Biochemist: The target is the molybdopterin synthase sulfur carrier subunit from Heyndrickxia: MIKVMLFAQLREQVGEAEIKIDAFEGSVKDLLDYLLEKYSLLNIENLMIAVNEEFSPTDTVLQKGDVVALIPPVSGG

The starting binder is a nanobody, numbered sequentially along its chain: QVQLVESGGGLVQAGGSLRLSCAASGRIGSNFVMGWFRQAPGKEREIVGAISLDIGFTYYADSVRGRVTISRDYAQNTVYLQMNSLKPEDTAVYYCAAATIFSYEELYKEDGYDYWGQGTQVTVSS

This is the structural model for those sequences.
């Protein structure tokens, strides 16, 4: 099981603060592709990613029990 | 405008510990990251680690992983760098830096940070 924590506009688009995925294999990039298709997400290009509370690159390979945080940029004026 | 005030540097014997502090004042937004960099004599400035002030997620350079801990006091807009098992090669000027960071690649590069402290000397002897 992988837990996905959603922040800001992503939380609003999905309607939940977190998603649980029972059997996922792949990288953070693969996870983002999955979520884009499943939830028809928009404007996810410039995300900061954290895995298990540590900032991580998108090519990080995910393992069972990982907690992935998706943190979109704060809009400037 | 953000101002950074550093403290905690000094002389310490090898094997010892030291705790650096950096307080931020001014306008703090979401996704605000505070980082620690160091520059040893004759070397380029390198990241030690970073922490997001509002949510607490961290980053550590491989060279220090396991020996340093970055923490924050969100109520006081302050971050700490706890360094343990210090070695002579940890001797450097340590800088606090801050910015709103939008990508992982900006996180560990000095040009990704907009605000800088004046630096504090850490010297590890023996």
């Amino acid at each position: 099981m992988i837990k996905v924590m959603l922040f800001a506009q992503l939380r609003e688009q999905v309607g939940e603060a977190e998603i649980k995925i029972d059997a996922f294999e792949g990288s953070v990039k693969d996870l983002l592709d999955y979520l884009l298709e499943k939830y028809s997400l928009l404007n996810i290009e410039n995300l900061m990613i954290a895995v298990n509370e540590e900032f991580s690159p998108t090519d990080t390979v995910l393992q069972k029990g990982d907690v992935v945080a998706l943190i979109p940029p704060v809009s400037g004026g | 405008q953000v101002q950074l005030v550093e403290s905690g540097g000094g002389l310490v014997q090898a094997g010892g510990s030291l705790r650096l502090s950096c307080a931020a004042s001014g306008r703090i937004g979401s996704n605000f990251v505070m980082g620690w960099f160091r520059q040893a004599p004759g070397k380029e400035r390198e990241i030690v680690g970073a922490i997001s002030l509002d949510i607490g997620f961290t980053y550590y350079a491989d060279s220090v992983r396991g020996r340093v801990t970055i923490s924050r006091d969100y109520a006081q807009n302050t971050v700490y760098l706890q360094m343990n098992s210090l070695k002579p090669e940890d001797t450097a000027v340590y800088y606090c830096a801050a910015a709103t960071i939008f990508s992982y690649e900006e996180l560990y590069k000095e040009d990704g940070y907009d605000y800088w402290g004046q630096g504090t000397q850490v010297t590890v002897s023996s």

How does it sit?

Structural biologist: The structures and binding effects are all predictions, and may be mistaken. In CDR2, the binder's T58 makes backbone-to-backbone hydrogen bonds with target E53 and F55, while its F57 lies across the neighbouring surface. CDR3 covers target M48, F55 to P57, and P73, and CDR1 reaches target P72 and V74. The binder's framework R65 forms a salt bridge with target E54.

Biochemist: Take the binder mutations T58E, I101L and Y104V. What do the original residues touch?

Structural biologist: Besides T58's backbone bonds, I101 rests on target M48, and Y104 covers target F55, S56 and P57. This mutant is predicted to bind much more weakly than the starting design, which remains our template. It finds no reliable pose. Valine may be too short to replace the tyrosine ring, though any of the three could be responsible.

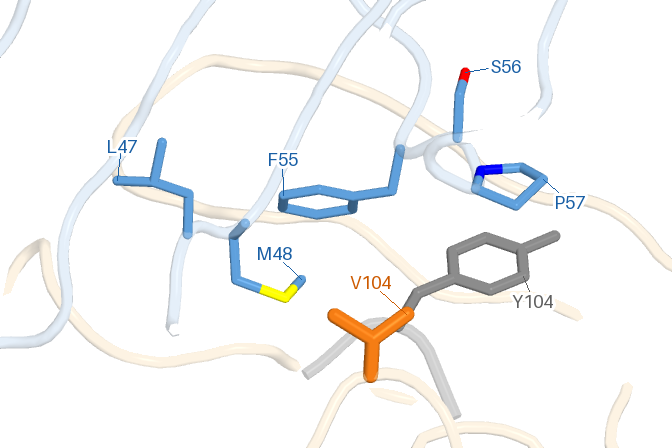
Y104V overlaid on the earlier pose near target F55, S56 and P57, with the old side chain gray, the new one orange and the target's residues blue. Throughout, dashed lines are the polar contacts of just the one model drawn; the text goes by what most predictions agree on, which may be fewer bonds.

Biochemist: What about N31Q, T58V and L107R?

Structural biologist: N31 hydrogen-bonds to the target's P72 backbone and touches its V74, T58 pairs with the target backbone, and L107 leans on target F55. Far weaker binding is predicted, with no dependable pose, so the template stays. Arginine may be a poor substitute for leucine's greasy contact.

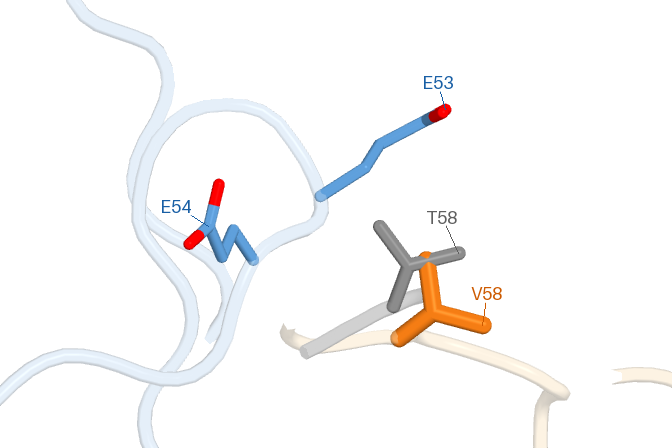
T58V beside target E53 and E54.

Biochemist: And S52T, T58I and I101V?

Structural biologist: S52 touches target F55, T58 supplies the backbone pairing, and I101 meets target M48. We keep the template, as this mutant is predicted to bind much more weakly. Its placement is uncertain. Isoleucine can make the same backbone bonds as threonine, so those bonds alone don't explain the loss.

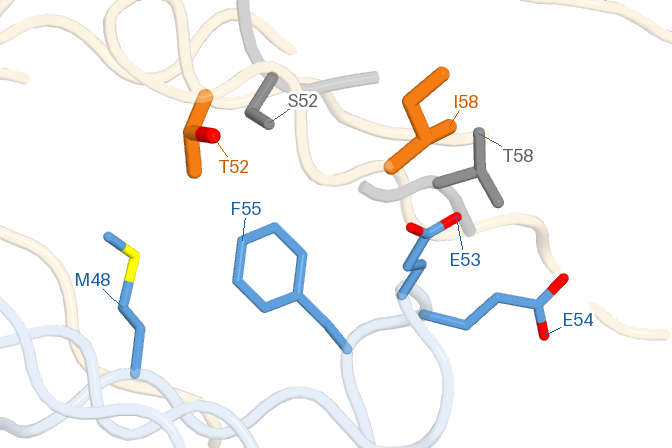
T58I and S52T near target M48, E53, E54 and F55.

Biochemist: Suppose we combine D54G with F57I.

Structural biologist: The binder's D54 has no lasting contact, while its F57 spans target A50, E53, F55, A69 and I71. The pair is predicted to bind far more weakly and is dropped. No clear pose emerges. This template may need the ring's reach, and glycine could also loosen the loop.

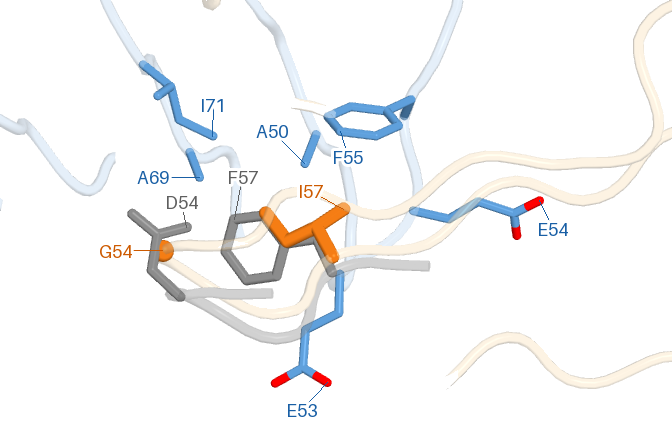
F57I and D54G near target A50, F55, A69 and I71.

Biochemist: How about S30D and N31D in CDR1?

Structural biologist: Both original residues touch target V74, and N31 also bonds to the target's P72 backbone. The mutant is predicted to bind more weakly, leaving the template unchanged. Its pose is unsettled. Two adjacent negative charges may be uncomfortable beside this nonpolar stretch.

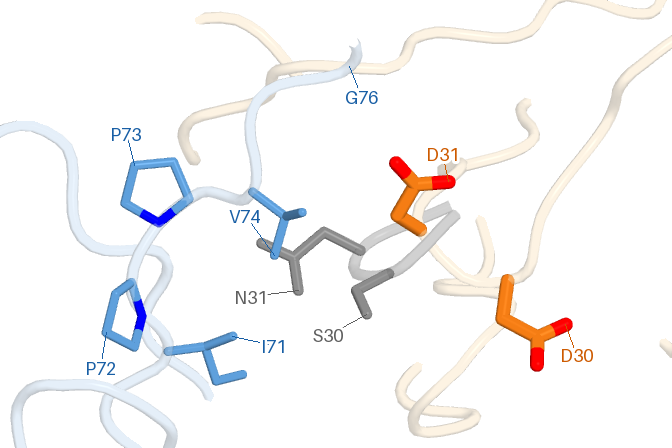
N31D and S30D near target P72, P73 and V74.

Biochemist: What happens with F57R and S103T?

Structural biologist: The binder's F57 covers the patch around target A50, whereas S103 only grazes target M48. Predicted binding is much weaker, so neither is kept. There is no trustworthy pose, possibly because arginine brings charge onto a largely hydrophobic patch.

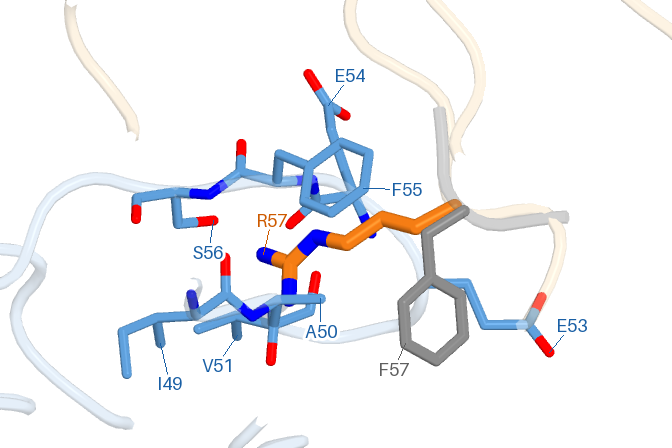
F57R overlaid on the earlier pose near target A50, E53, E54 and F55.

Biochemist: And Y59R with Y104D?

Structural biologist: Y59 brushes target E54 and F55, and Y104 lies over target F55 to P57. This one is predicted to bind far more weakly and is set aside. It has no convincing placement. I suspect a small, charged aspartate cannot cover what the ring covers, though the arginine may contribute.

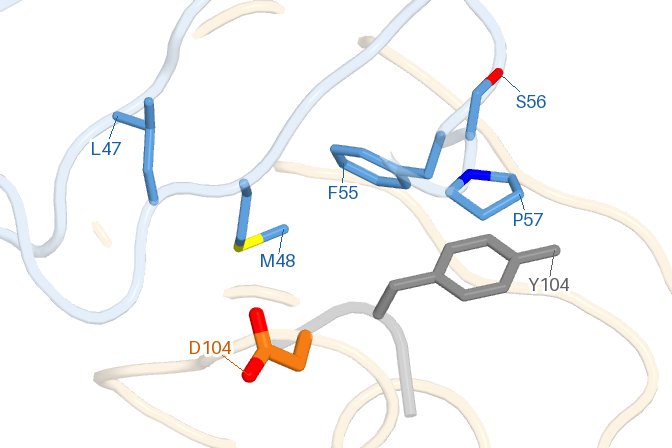
Y104D beside target F55, S56 and P57.

Biochemist: What if S30D, F57I and S103T come together?

Structural biologist: S30 touches target V74, F57 reaches from target F55 to I71, and S103 skims target M48. The prediction is much weaker binding, without a reliable pose, and the template stands. Each mutation has appeared in another weakened mutant, so blame is hard to assign.

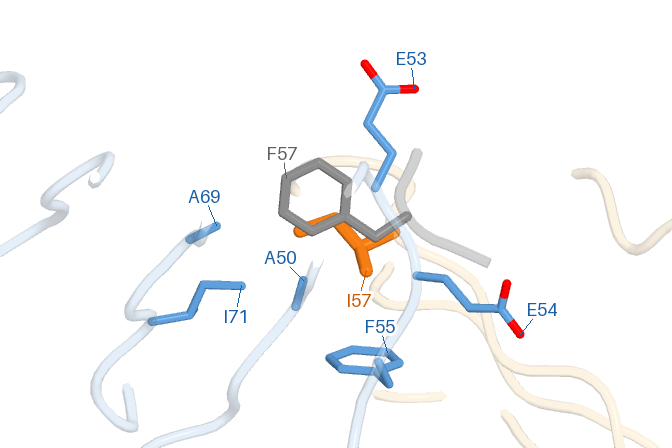
F57I near target A50, F55, A69 and I71.

Biochemist: What does S103I do alone?

Structural biologist: The serine makes just that faint contact with target M48. This mutant is predicted to bind more tightly and becomes the template. I103 lightly touches target N46 as well as M48. A larger nonpolar side chain probably suits the methionine's edge, though such light contacts explain little.

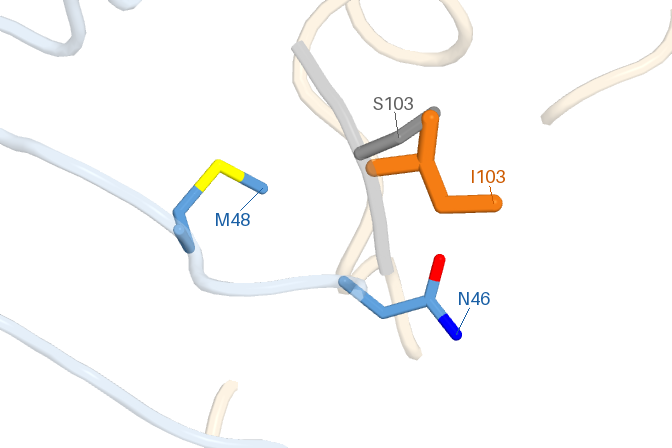
S103I beside target N46 and M48.

Biochemist: On that template, what about F57T, T58E and F102I?

Structural biologist: F57 covers the target's A50 patch, T58 pairs with its backbone, and F102 rests on target P73 and V74. The mutant is predicted to bind much more weakly, so we stay with S103I alone. No firm pose appears. Losing both rings may remove too much packing, and glutamate could repel target E53 and E54.

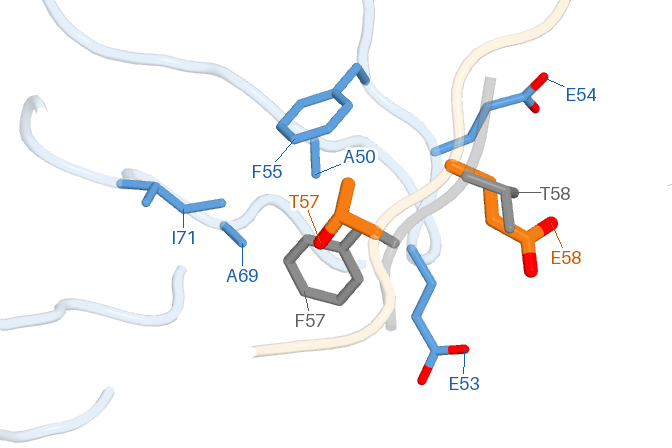
F57T and T58E near target A50, E53, E54 and F55.

Biochemist: And S52L, F57R and Y104F?

Structural biologist: All three original residues touch target F55, with F57 extending to target I71 and Y104 to target P57. Binding is predicted to be far weaker, and the template is retained. The pose is uncertain. Leucine's bulk or arginine's charge could be responsible, so we learn little about the tyrosine's hydroxyl.

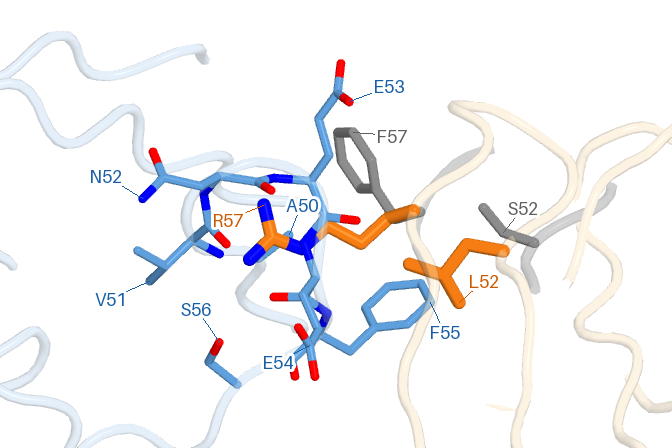
F57R and S52L overlaid on the earlier pose near target A50, E53 and F55.

Biochemist: What about F57I by itself?

Structural biologist: The ring still contacts target A50, E53, F55, A69 and I71. This mutant is predicted to bind much more weakly, has no settled pose and is discarded. Here the mutation is isolated: with these surrounding residues, isoleucine apparently cannot replace the ring's packing.

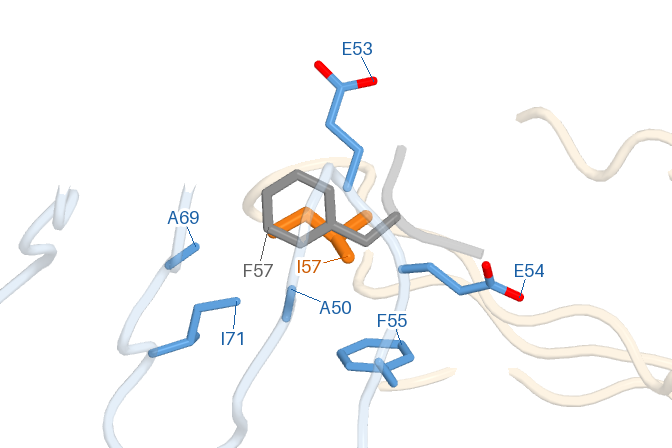
F57I near target A50, E53, F55 and I71.

Biochemist: Consider F57L, F102Y and L107F.

Structural biologist: F57 sits on that same patch, F102 on target P73 and V74, and L107 on target M48 and F55. Much weaker binding is predicted, so the template holds. No pose is convincing. These mutations largely preserve hydrophobic character, suggesting that shape matters too.

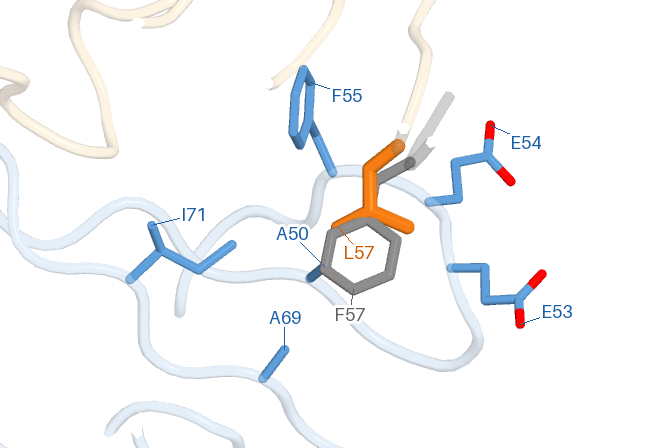
F57L near target A50, F55, A69 and I71.

Biochemist: And F57K alone?

Structural biologist: It replaces the ring lying against target A50, F55 and I71. The lysine mutant is predicted to bind far more weakly and is not kept. It lacks a reliable pose. Target E53 is close, but any attraction presumably fails to repay putting charge on nonpolar surface.

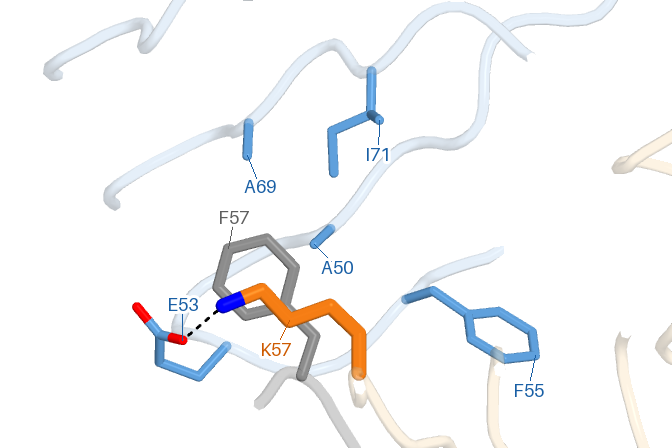
F57K near target A50, E53, F55 and I71.

Biochemist: What about N31D, I55L and G112E?

Structural biologist: In this template, N31 and G112 have no steady contact, and the binder's I55 just grazes target I71. The mutant is predicted to bind more tightly, and all three carry forward. The binder's L55 packs against target F7 and I71, D31 meets target V74, and E112 makes no lasting contact. I101 also gains packing on target M48, and F102 on target N46. Leucine's shape may fit better, but the credit can't be divided.

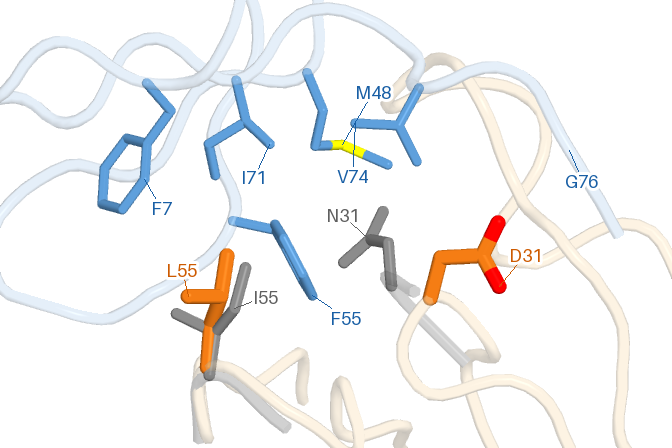
I55L and N31D near target F7, I71 and V74.

Biochemist: And I101F with F102L?

Structural biologist: I101 rests on target M48, and F102 on target N46 and P73. Tighter binding is predicted, making this the template. F101 spreads across target M48, I71, P72 and P73, while L102 only brushes target M48 and F55. The binder's V33 gains contact with target F55 and its I103 with target L47, though L107 leaves target M48. The ring seems better placed at 101, where it reaches a broad nonpolar surface.

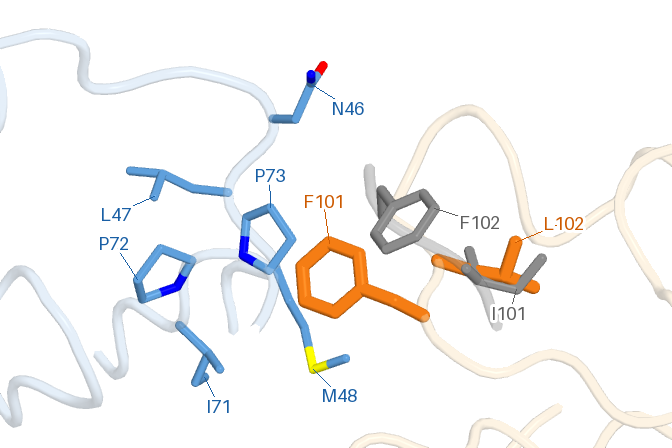
I101F and F102L near target M48, I71, P72 and P73.

Biochemist: How do A50I, F101N and Y104L fare?

Structural biologist: The binder's A50 skims target F55, F101 covers the surface from target M48 to P73, and Y104 lies along target F55 to P57. This mutant is predicted to bind much more weakly, so the template stays. Its placement is unclear. Removing both aromatic rings probably strips away important packing.

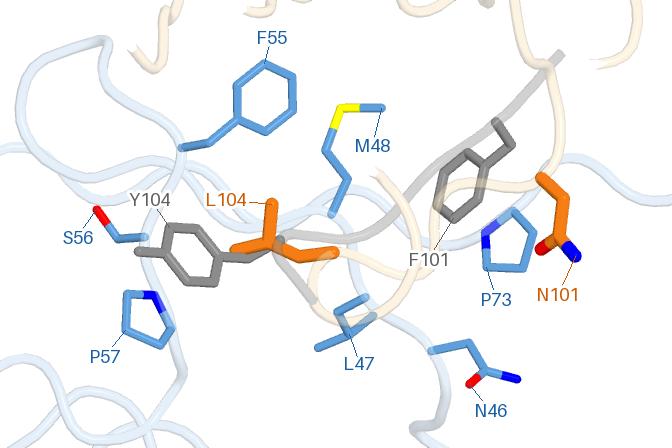
F101N and Y104L overlaid on the earlier pose near target M48, F55, P57 and P73.

Biochemist: What about D31M, S52I and Y104W?

Structural biologist: D31 grazes target M48 and V74, S52 touches target F55, and Y104 covers target F55 to P57. The combination is predicted to bind far more weakly and is dropped. M31 reaches target I71, I52 meets target M48 and F55, and W104 keeps the tyrosine's partners, but the binder's F57 loses target F55. The added bulk may crowd that region, though the contacts don't settle it.

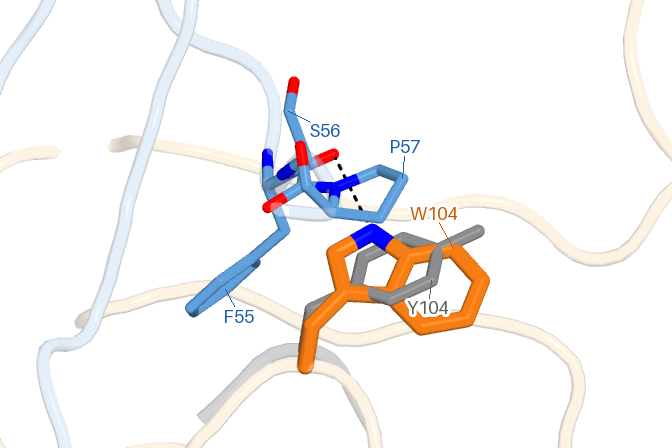
Y104W beside target F55, S56 and P57.

Biochemist: And L53W, F57I and T100I?

Structural biologist: The binder's L53 and T100 have no steady contacts, while its F57 spans target A50, E53, F55, A69 and I71. This mutant is predicted to bind more tightly and becomes the template. I57 packs against target A50, E54 and F55, and S52 loses target F55. Neither W53 nor I100 makes lasting contact, so the contacts don't explain the gain. They might reshape the loops, or L55 and F101, both touching target I71, might make the ring dispensable.

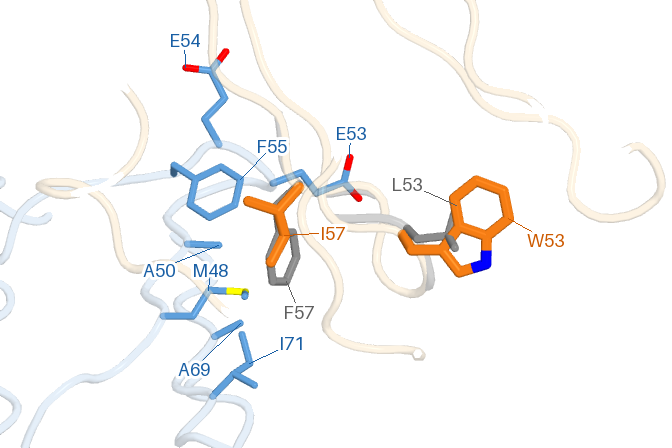
F57I and L53W near target A50, E54 and F55.

Biochemist: Which design is best overall?

Structural biologist: That last one, which has a confidently modelled interface and is predicted to bind much more tightly than the start. It carries N31D, L53W, I55L, F57I, T100I, I101F, F102L, S103I and G112E: QVQLVESGGGLVQAGGSLRLSCAASGRIGSDFVMGWFRQAPGKEREIVGAISWDLGITYYADSVRGRVTISRDYAQNTVYLQMNSLKPEDTAVYYCAAAIFLIYEELYKEDEYDYWGQGTQVTVSS

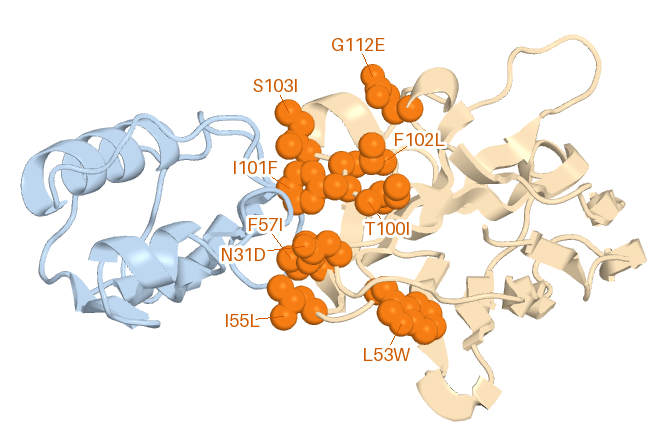
The final complex, with the target pale blue, the binder pale orange and side chains that differ from the start as orange spheres.

Biochemist: So what does this target want from a binder?

Structural biologist: The predictions favor broad nonpolar coverage beside a polar anchor: the binder's T58 backbone paired with target E53 and F55, and its R65 bridging to target E54. Target F55 is the hub, surrounded by the binder's V33, I57, Y59, Y104 and L107. The favored design also puts leucine at 55 against target F7 and I71, an aromatic ring at 101 over target M48 and I71 to P73, and isoleucine at 103 beside target N46 and L47.

Keep a small serine at 52, threonine at 58 and tyrosine at 104. Every mutant replacing one is predicted to bind much more weakly, although none changes it alone. At binder position 57, the predictions favor a hydrophobic residue and argue against positive charge. Avoid judging a mutation apart from its neighbours: F57I weakens predicted binding on an earlier template, yet belongs to the best design.